# Reading an antibody interface on RnfH

The target is protein RnfH from Pseudomonas paraeruginosa: MAEIAVEVVYALPERQALLRLSVPAGTSAREAVRLSGIAEVFPELDIHCCPLGIFGKALANPEERPLEAGERVEIYRPLIADPKEVRKQRAARARAERGD

The starting binder is an antibody Fv: VH: EVQLVQSGAEVKKPGSSVKVSCKASGGDFRSYRISWVRQAPGQGLEWMGGITPLYDTTNYAQKFQGRVTITADESTSTAYMELSSLRSEDTAVYYCARRPVTENHYSISWGQGTLVTVSS VL: NFMLTQPHSVSESPGKTVTISCTRSSGKSKFYNVYWYQQRPGSAPTTVIYRYGSRPSGVPDRFSGSIDSSSNSASLTISGLKTEDEADYYCQSFDDIRKEAVFGGGTKLTVL

A model of the two together, with the target as the first chain:
Amino acid sequence: MAEIAVEVVYALPERQALLRLSVPAGTSAREAVRLSGIAEVFPELDIHCCPLGIFGKALANPEERPLEAGERVEIYRPLIADPKEVRKQRAARARAERGD
Amino acid sequence: EVQLVQSGAEVKKPGSSVKVSCKASGGDFRSYRISWVRQAPGQGLEWMGGITPLYDTTNYAQKFQGRVTITADESTSTAYMELSSLRSEDTAVYYCARRPVTENHYSISWGQGTLVTVSS
Amino acid sequence: NFMLTQPHSVSESPGKTVTISCTRSSGKSKFYNVYWYQQRPGSAPTTVIYRYGSRPSGVPDRFSGSIDSSSNSASLTISGLKTEDEADYYCQSFDDIRKEAVFGGGTKLTVL
């Protein structure tokens, strides 16, 4: 079982969180985020839906983008300009924190 | 090589609180997540919550939300778990466990456990 | 609810091979990051498998872990059983929705 070294980074207001991983060859960008354990560290983060990028470019289909050794997956915070969507997201998080 | 040393056994009355400590030696305390796991007599392991000092994040199992407080003191490399409004069913061995947060390939290290007995 | 189910007990003779299963009740993503812990009587748990199959330093290579995501299951396999392997074994994973670590119910291994 061949593994490759990759990184996952999550931008915070004042710094970034950087995680170094060994993952199976062929692991997608989204799968690497799941394997990283970052969801345990940042409970507010929706690792299934958060926008992902590589080299500063957003990925259109992170579930289908296999990683190469040395790549860094970038987790972006959602850019939310619509107040209705912000209220929805807050309500969904509150329900998730209460255990559905 | 990391060792986690927990505070000694405690006997508590229902309705009171207990605060268990977990002192880490070795490694960079900031680069680890500390979780608290308990085990009632004859029962399995139950996760209570955890803290990541490097990123100042803390979360709790829903079952314990409102009764558990987990904190850390980086200057002494010590994590704490405080459980309030104790009941007899809170009698258990309480463990701390530690994993790296900046890597996904290290094992989890466990403290020796702290027996907390809640009886009238 | 995300649950991990293990057999209550397993037994096998010294020198033989045993497999302990850990089945996830539900999940949206592939089944990853399964940890296995050994707990001897009166002792704290120790880690024998982390992630989907890696062994910590000092754990014998007769301990191996595997994951079959299509069946939502993970397995701990112990070959060349020794009497010191007699212990309780727990699997653990993480519920990404509830943000909680989840343990299996535990399996008592008896070496006869």
């Amino acid at each position: 079982m061949a593994e490759i070294a990759v990184e996952v980074v999550y931008a915070l207001p004042e710094r970034q969180a950087l995680l170094r991983l060994s993952v199976p060859a062929g692991t997608s960008a989204r799968e690497a985020v799941r394997l990283s354990g970052i969801a345990e560290v940042f409970p507010e983060l929706d690792i299934h839906c958060c926008p992902l990028g590589i080299f500063g470019k957003a990925l259109a289909n992170p579930e289908e983008r296999p990683l190469e050794a040395g790549e860094r997956v970038e987790i972006y915070r959602p850019l939310i300009a619509d107040p209705k969507e912000v209220r929805k997201q807050r309500a969904a998080r509150a329900r998730a924190e209460r255990g559905d | 090589e990391v060792q986690l040393v927990q505070s000694g056994a405690e006997v508590k009355k229902p309705g009171s609180s207990v605060k268990v400590s977990c002192k880490a030696s070795g490694g960079d305390f900031r680069s680890y997540r500390i979780s608290w796991v308990r085990q009632a007599p004859g029962q399995g392991l139950e996760w209570m919550g955890g803290i990541t000092p490097l990123y100042d994040t803390t979360n709790y199992a829903q079952k314990f939300q409102g009764r558990v407080t987990i904190t850390a003191d980086e200057s002494t490399s010590t994590a704490y778990m405080e459980l309030s409004s104790l009941r007899s069913e809170d009698t258990a061995v309480y463990y701390c466990a530690r994993r790296p947060v900046t890597e996904n390939h290290y094992s989890i290290s466990w403290g020796q456990g702290t027996l907390v007995t809640v009886s009238s | 609810n995300f649950m991990l189910t293990q057999p209550h007990s397993v037994s096998e003779s010294p020198g033989k091979t045993v497999t302990i299963s850990c089945t996830r009740s539900s999940g949206k993503s592939k089944f990853y990051n399964v940890y296995w812990y050994q707990q001897r009587p009166g002792s704290a748990p120790t880690t024998v498998i982390y992630r989907y199959g890696s062994r910590p330093s000092g754990v014998p290579d007769r301990f191996s872990g595997s994951i079959d995501s299509s069946s939502n299951s993970a397995s701990l396999t112990i070959s060349g059983l020794k009497t010191e392997d007699e212990a309780d074994y727990y699997c653990q994973s993480f519920d990404d929705i509830r943000k909680e670590a989840v343990f299996g119910g535990g399996t008592k291994l008896t070496v006869l």

HC and LC mark the binder's heavy and light chains, and unprefixed residues belong to the target. Numbering is sequential along each chain and follows no antibody scheme.

The site includes a strand from R15 to S22, a largely helical stretch from R34 to V41, and a loop from F42 to H48. The HC meets the strand and the hydrophobic V41 and F42. The LC reaches E3, L35 and the loop, and both chains converge on E40. All structures and binding effects here, however plausible, are computed rather than measured.

Each candidate is compared with the reference, the best design so far. Its mutations carry forward only if it becomes the new reference.

## Around E40 and CDR-L3

Following HC R33Y and LC F94N, the target is predicted to be bound less well than by the reference. HC R33, in CDR-H1, hydrogen bonds to the E40 backbone, whereas tyrosine only rests against that residue. LC F94, in CDR-L3, covers A39 and E40, but the smaller asparagine just grazes E40. The salt bridge from LC K30 to E31 also disappears. Either mutation could be responsible.

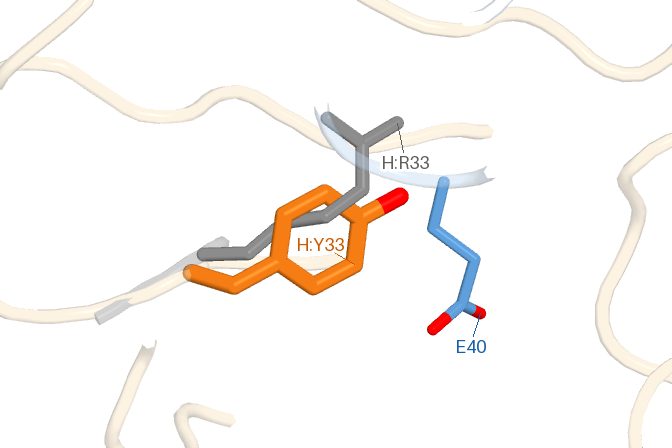
HC R33Y is shown beside E40, with the old side chain gray, the new one orange and the target blue. Dashes in these pictures mark polar contacts in a single prediction; the text counts only contacts that most of the models share.

When LC I97N is modeled, the complex is about as stable as before. Neither side chain at this CDR-L3 position holds a steady target contact, which probably explains the tolerance. A backbone hydrogen bond appears between HC N104 and R20 without evident benefit.

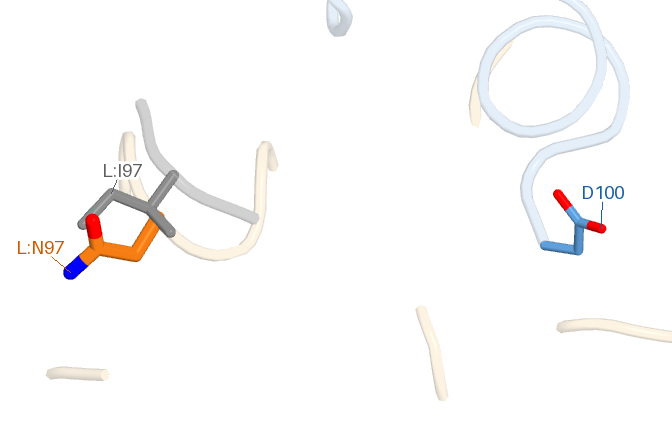
LC I97N is shown with target residue D100.

Predicted binding after HC R99K is about the same. This CDR-H3 arginine forms a salt bridge with E40 and a hydrogen bond to the G37 backbone. Lysine keeps only the bridge, suggesting that positive charge matters more here than arginine's extra hydrogen bonding.

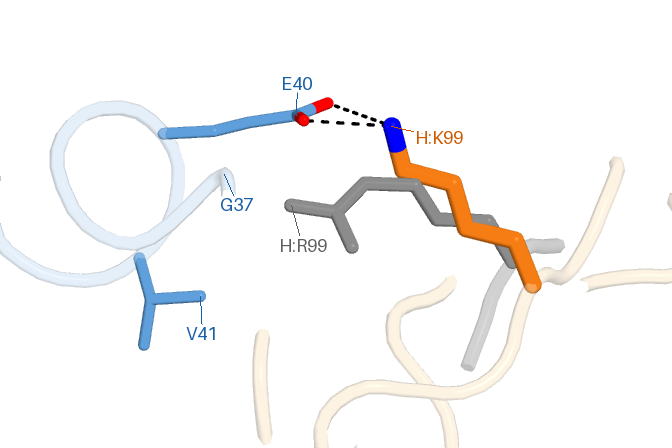
HC R99K is shown with G37, E40 and V41.

## The F42 and P43 patch

If the binder takes on HC Y55F and LC K30R, its engagement with the target is expected to be impaired. HC Y55, in CDR-H2, lies against A17, V41 and F42. In a shifted pose, phenylalanine trades V41 for L12 and R15. In CDR-L1, arginine fails to keep the lysine's salt bridge with E31. Some contacts form elsewhere, but the hydrogen bonds from HC R99 to G37 and HC T102 to R20 are lost. Even conservative substitutions can rearrange an interface.

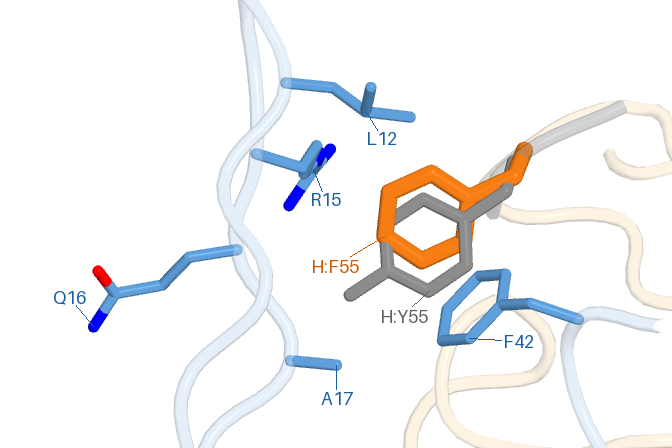
HC Y55F is shown with L12, R15, Q16, A17 and F42, with the old binder laid onto the new pose.

For the LC K99H variant, the computed strength of binding grows. The CDR-L3 lysine touches P43 and hydrogen bonds to the L45 backbone. Histidine keeps these contacts, adds hydrogen bonds to the A39 and P43 backbones, and rests against A39, while LC I97 settles onto H48. A compact polar ring seems to fit this stretch of backbone better than a flexible chain. This candidate becomes the reference.

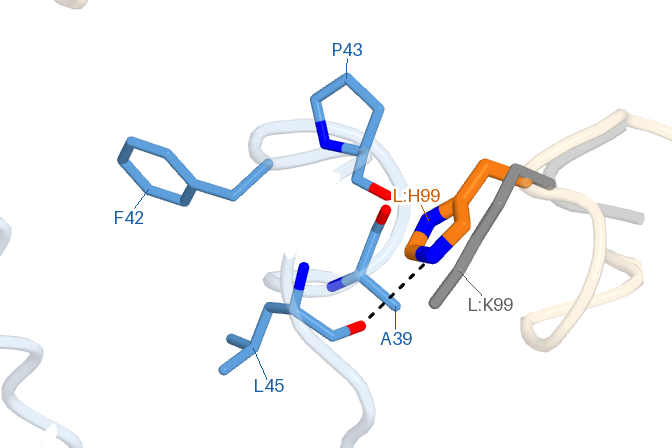
LC K99H is shown with A39, F42, P43 and L45.

## The surface around L35

Following HC N59K and LC N33F, the target is predicted to be bound about as well as by the reference. In CDR-H2, lysine touches P43 just as asparagine does. In CDR-L1, phenylalanine stays against L35 but cannot make the asparagine's hydrogen bonds to the R34 and L35 backbones. Those bonds may be dispensable, or their loss may be offset within the pair.

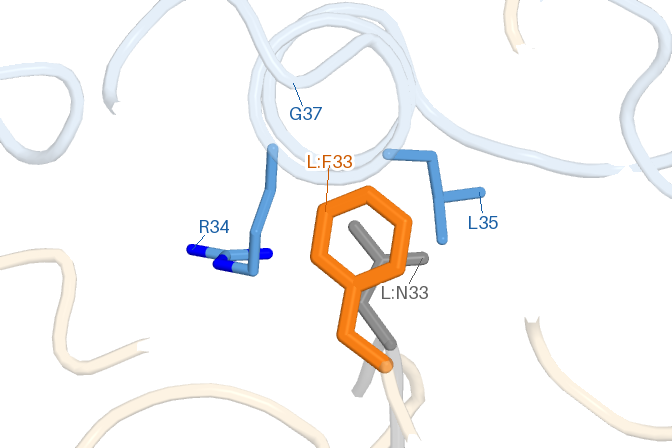
LC N33F is shown with R34, L35 and G37.

When HC H105N and LC F31Y are modeled, the complex is stabilized. The CDR-H3 histidine touches and hydrogen bonds to S22, whereas asparagine has no lasting contact. In CDR-L1, a previously unengaged position now lays its tyrosine against M1, P24 and L35. LC Y52 also reaches M1, although LC Y32 leaves L35 and LC N33 loses its bond to R34. Covering this hydrophobic patch plausibly helps, but neither mutation is tested alone. Both enter the reference.

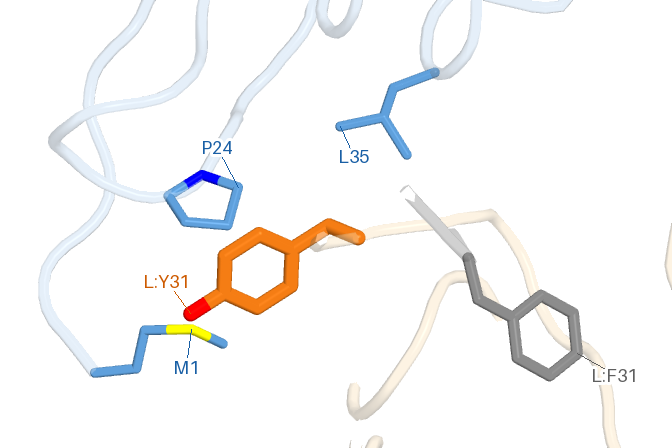
LC F31Y is shown with M1, P24 and L35, with the old binder laid onto the new pose.

Binding after LC Y52A is computed to be about the same. This CDR-L2 tyrosine lies against M1, P24 and L35 and hydrogen bonds to E3. Alanine gives all of that up, and LC Y31 loses M1. The contacts do not explain why so little changes.

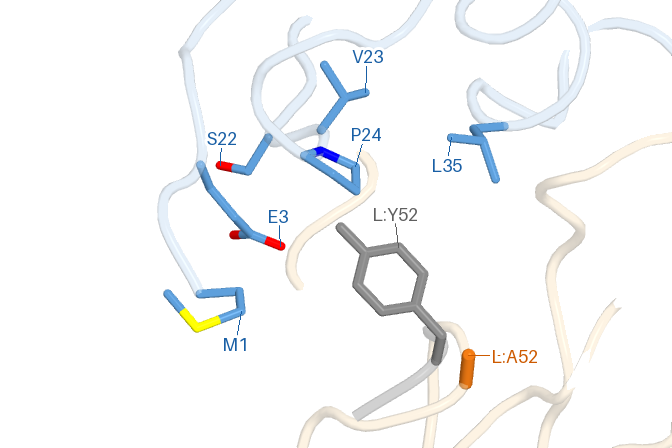
LC Y52A is shown with M1, E3, S22, V23, P24 and L35.

## The strand and the acidic residues

If the binder takes on HC T102L and LC F94R, its modeled engagement is impaired. HC T102, in CDR-H3, pairs backbone to backbone with R20, while leucine loses that bond and only brushes A17, L18 and L19. The LC arginine touches A39 and bonds to its backbone, but gives up the phenylalanine's contact with E40. Contacts from HC T57 to F42, LC D96 to I47 and LC H99 to A39 also suffer. Both candidates that replace LC F94 fare worse, though each carries another mutation.

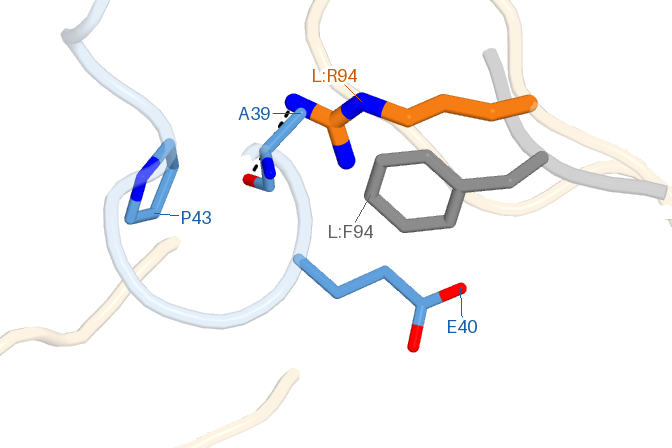
LC F94R is shown with A39, E40 and P43.

For the HC N104I variant, the predicted strength of binding persists at about the same level. The CDR-H3 asparagine touches L21 and hydrogen bonds to the R20 and S22 backbones. Isoleucine loses those bonds and sits against L21 and S36, so nonpolar contact may compensate. Meanwhile, LC R51 exchanges its E3 salt bridge for a bond to the S22 backbone.

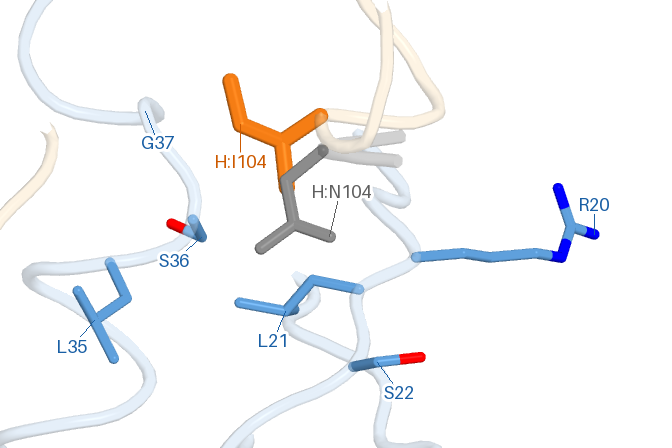
HC N104I is shown with R20, L21, S22, L35, S36 and G37.

Following HC R99S and LC Y52W, the target is expected to be bound less well than by the reference. Serine is short and uncharged, and the E40 salt bridge vanishes. Tryptophan keeps the tyrosine's contacts with E3, P24 and L35 and swaps M1 for V23. HC N104 also loses its bond to S22, and LC R51 its bridge to E3. Since lysine is tolerated in place of HC R99, lost charge is a reasonable suspect.

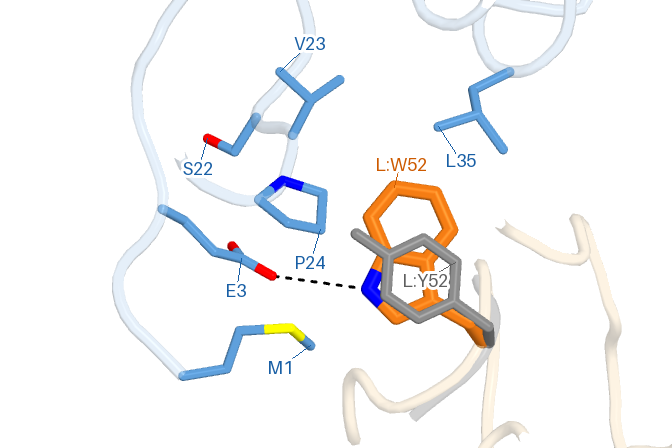
LC Y52W is shown with M1, E3, S22, V23, P24 and L35.

When HC R33L and LC R51K are modeled, the complex gains stability. Leucine gives up the hydrogen bond to the E40 backbone and hardly reaches that residue. In CDR-L2, lysine keeps the E3 salt bridge and adds a bond to the S22 backbone, while LC H99 loses its bond to A39. Lysine may fit better between E3 and S22, but the contacts do not clearly account for the gain. Evidently HC R33 is not essential. Both mutations join the reference.

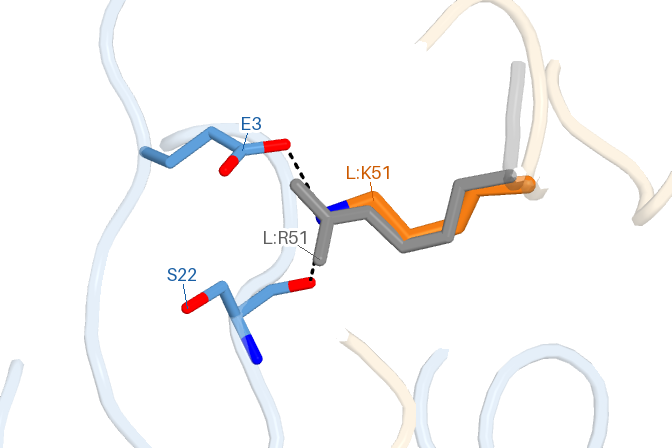
LC R51K is shown with E3 and S22.

## V41 and its neighbors

Predicted binding after HC T57F and LC H99Q is far weaker. HC T57, in CDR-H2, touches F42 and hydrogen bonds to the V41 backbone. Phenylalanine, lacking a hydroxyl, loses the bond and spreads over F42, P43 and E44. Glutamine retains the histidine's bonds to P43 and L45 but leaves A39. Bonds from HC L54 to R15 and HC N104 to S22 also break. The bulky ring may unseat the HC loops, although losing histidine could contribute.

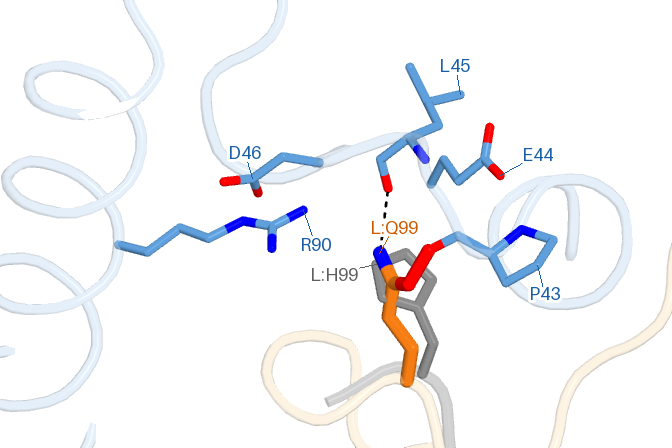
LC H99Q is shown with P43, E44, L45, D46 and R90, with the old binder laid onto the new pose.

If the binder takes on HC T52V, its engagement is expected to be roughly preserved. Threonine and valine have similar branched shapes, and both rest on V41 from CDR-H2, so the hydroxyl appears unnecessary here. HC Y55 gains a backbone hydrogen bond to R15 with no clear advantage.

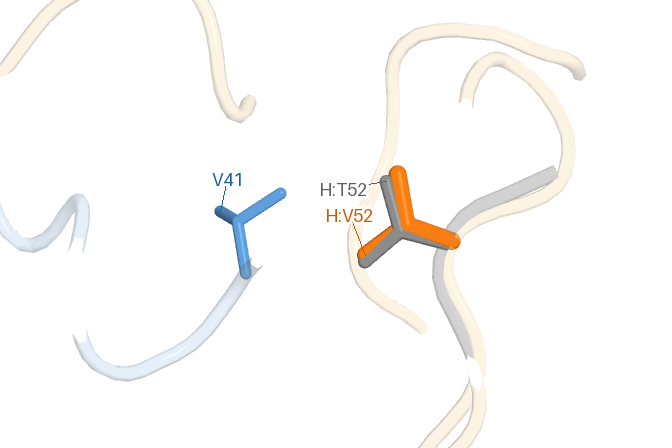
HC T52V is shown with V41, with the old binder laid onto the new pose.

For the variant with HC R99N and HC N104L, the computed strength of binding shrinks greatly. In the reference, HC R99 holds G37 and E40, while HC N104 holds L21 and S22. The candidate cannot be placed reliably on the target, so its contacts are unknown. Given the tolerance for HC N104I, suspicion again falls on the lost charge, though leucine need not behave like isoleucine.

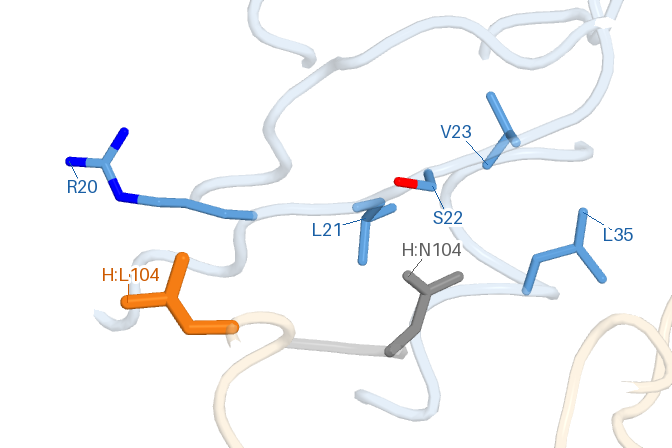
HC N104L is shown with R20, L21, S22, V23 and L35, with the variant laid onto the earlier design's pose.

## The whole interface

The best design carries HC R33L, HC H105N, LC F31Y, LC R51K and LC K99H. Its interface is confidently modeled, and it is predicted to bind far better than the start.

Its sequence is: VH: EVQLVQSGAEVKKPGSSVKVSCKASGGDFRSYLISWVRQAPGQGLEWMGGITPLYDTTNYAQKFQGRVTITADESTSTAYMELSSLRSEDTAVYYCARRPVTENNYSISWGQGTLVTVSS VL: NFMLTQPHSVSESPGKTVTISCTRSSGKSKYYNVYWYQQRPGSAPTTVIYKYGSRPSGVPDRFSGSIDSSSNSASLTISGLKTEDEADYYCQSFDDIRHEAVFGGGTKLTVL

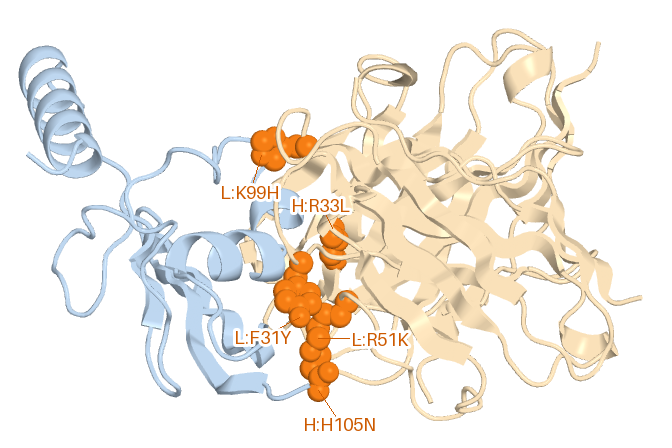
The whole final complex is shown with the target pale blue, the binder pale orange and the side chains that differ from the start as orange spheres.

Against RnfH, the predictions favor a positive side chain at HC 99 facing E40, and histidine at LC 99 against A39, P43 and L45. That histidine is the only gain traced to a single mutation. They also favor LC Y31 on the M1, P24 and L35 patch together with HC N105, and LC K51 beside E3 together with HC L33. A small branched residue suits HC 52 on V41, while LC 52, LC 97 and HC 104 each tolerate a marked change.

The predictions argue against neutral replacements for HC R99, bulk at HC T57 or HC T102, which bond to the target backbone, and polar replacements for LC F94. They also favor keeping HC Y55 against V41 and F42. Each of these cautions rests on paired mutations and remains an inference.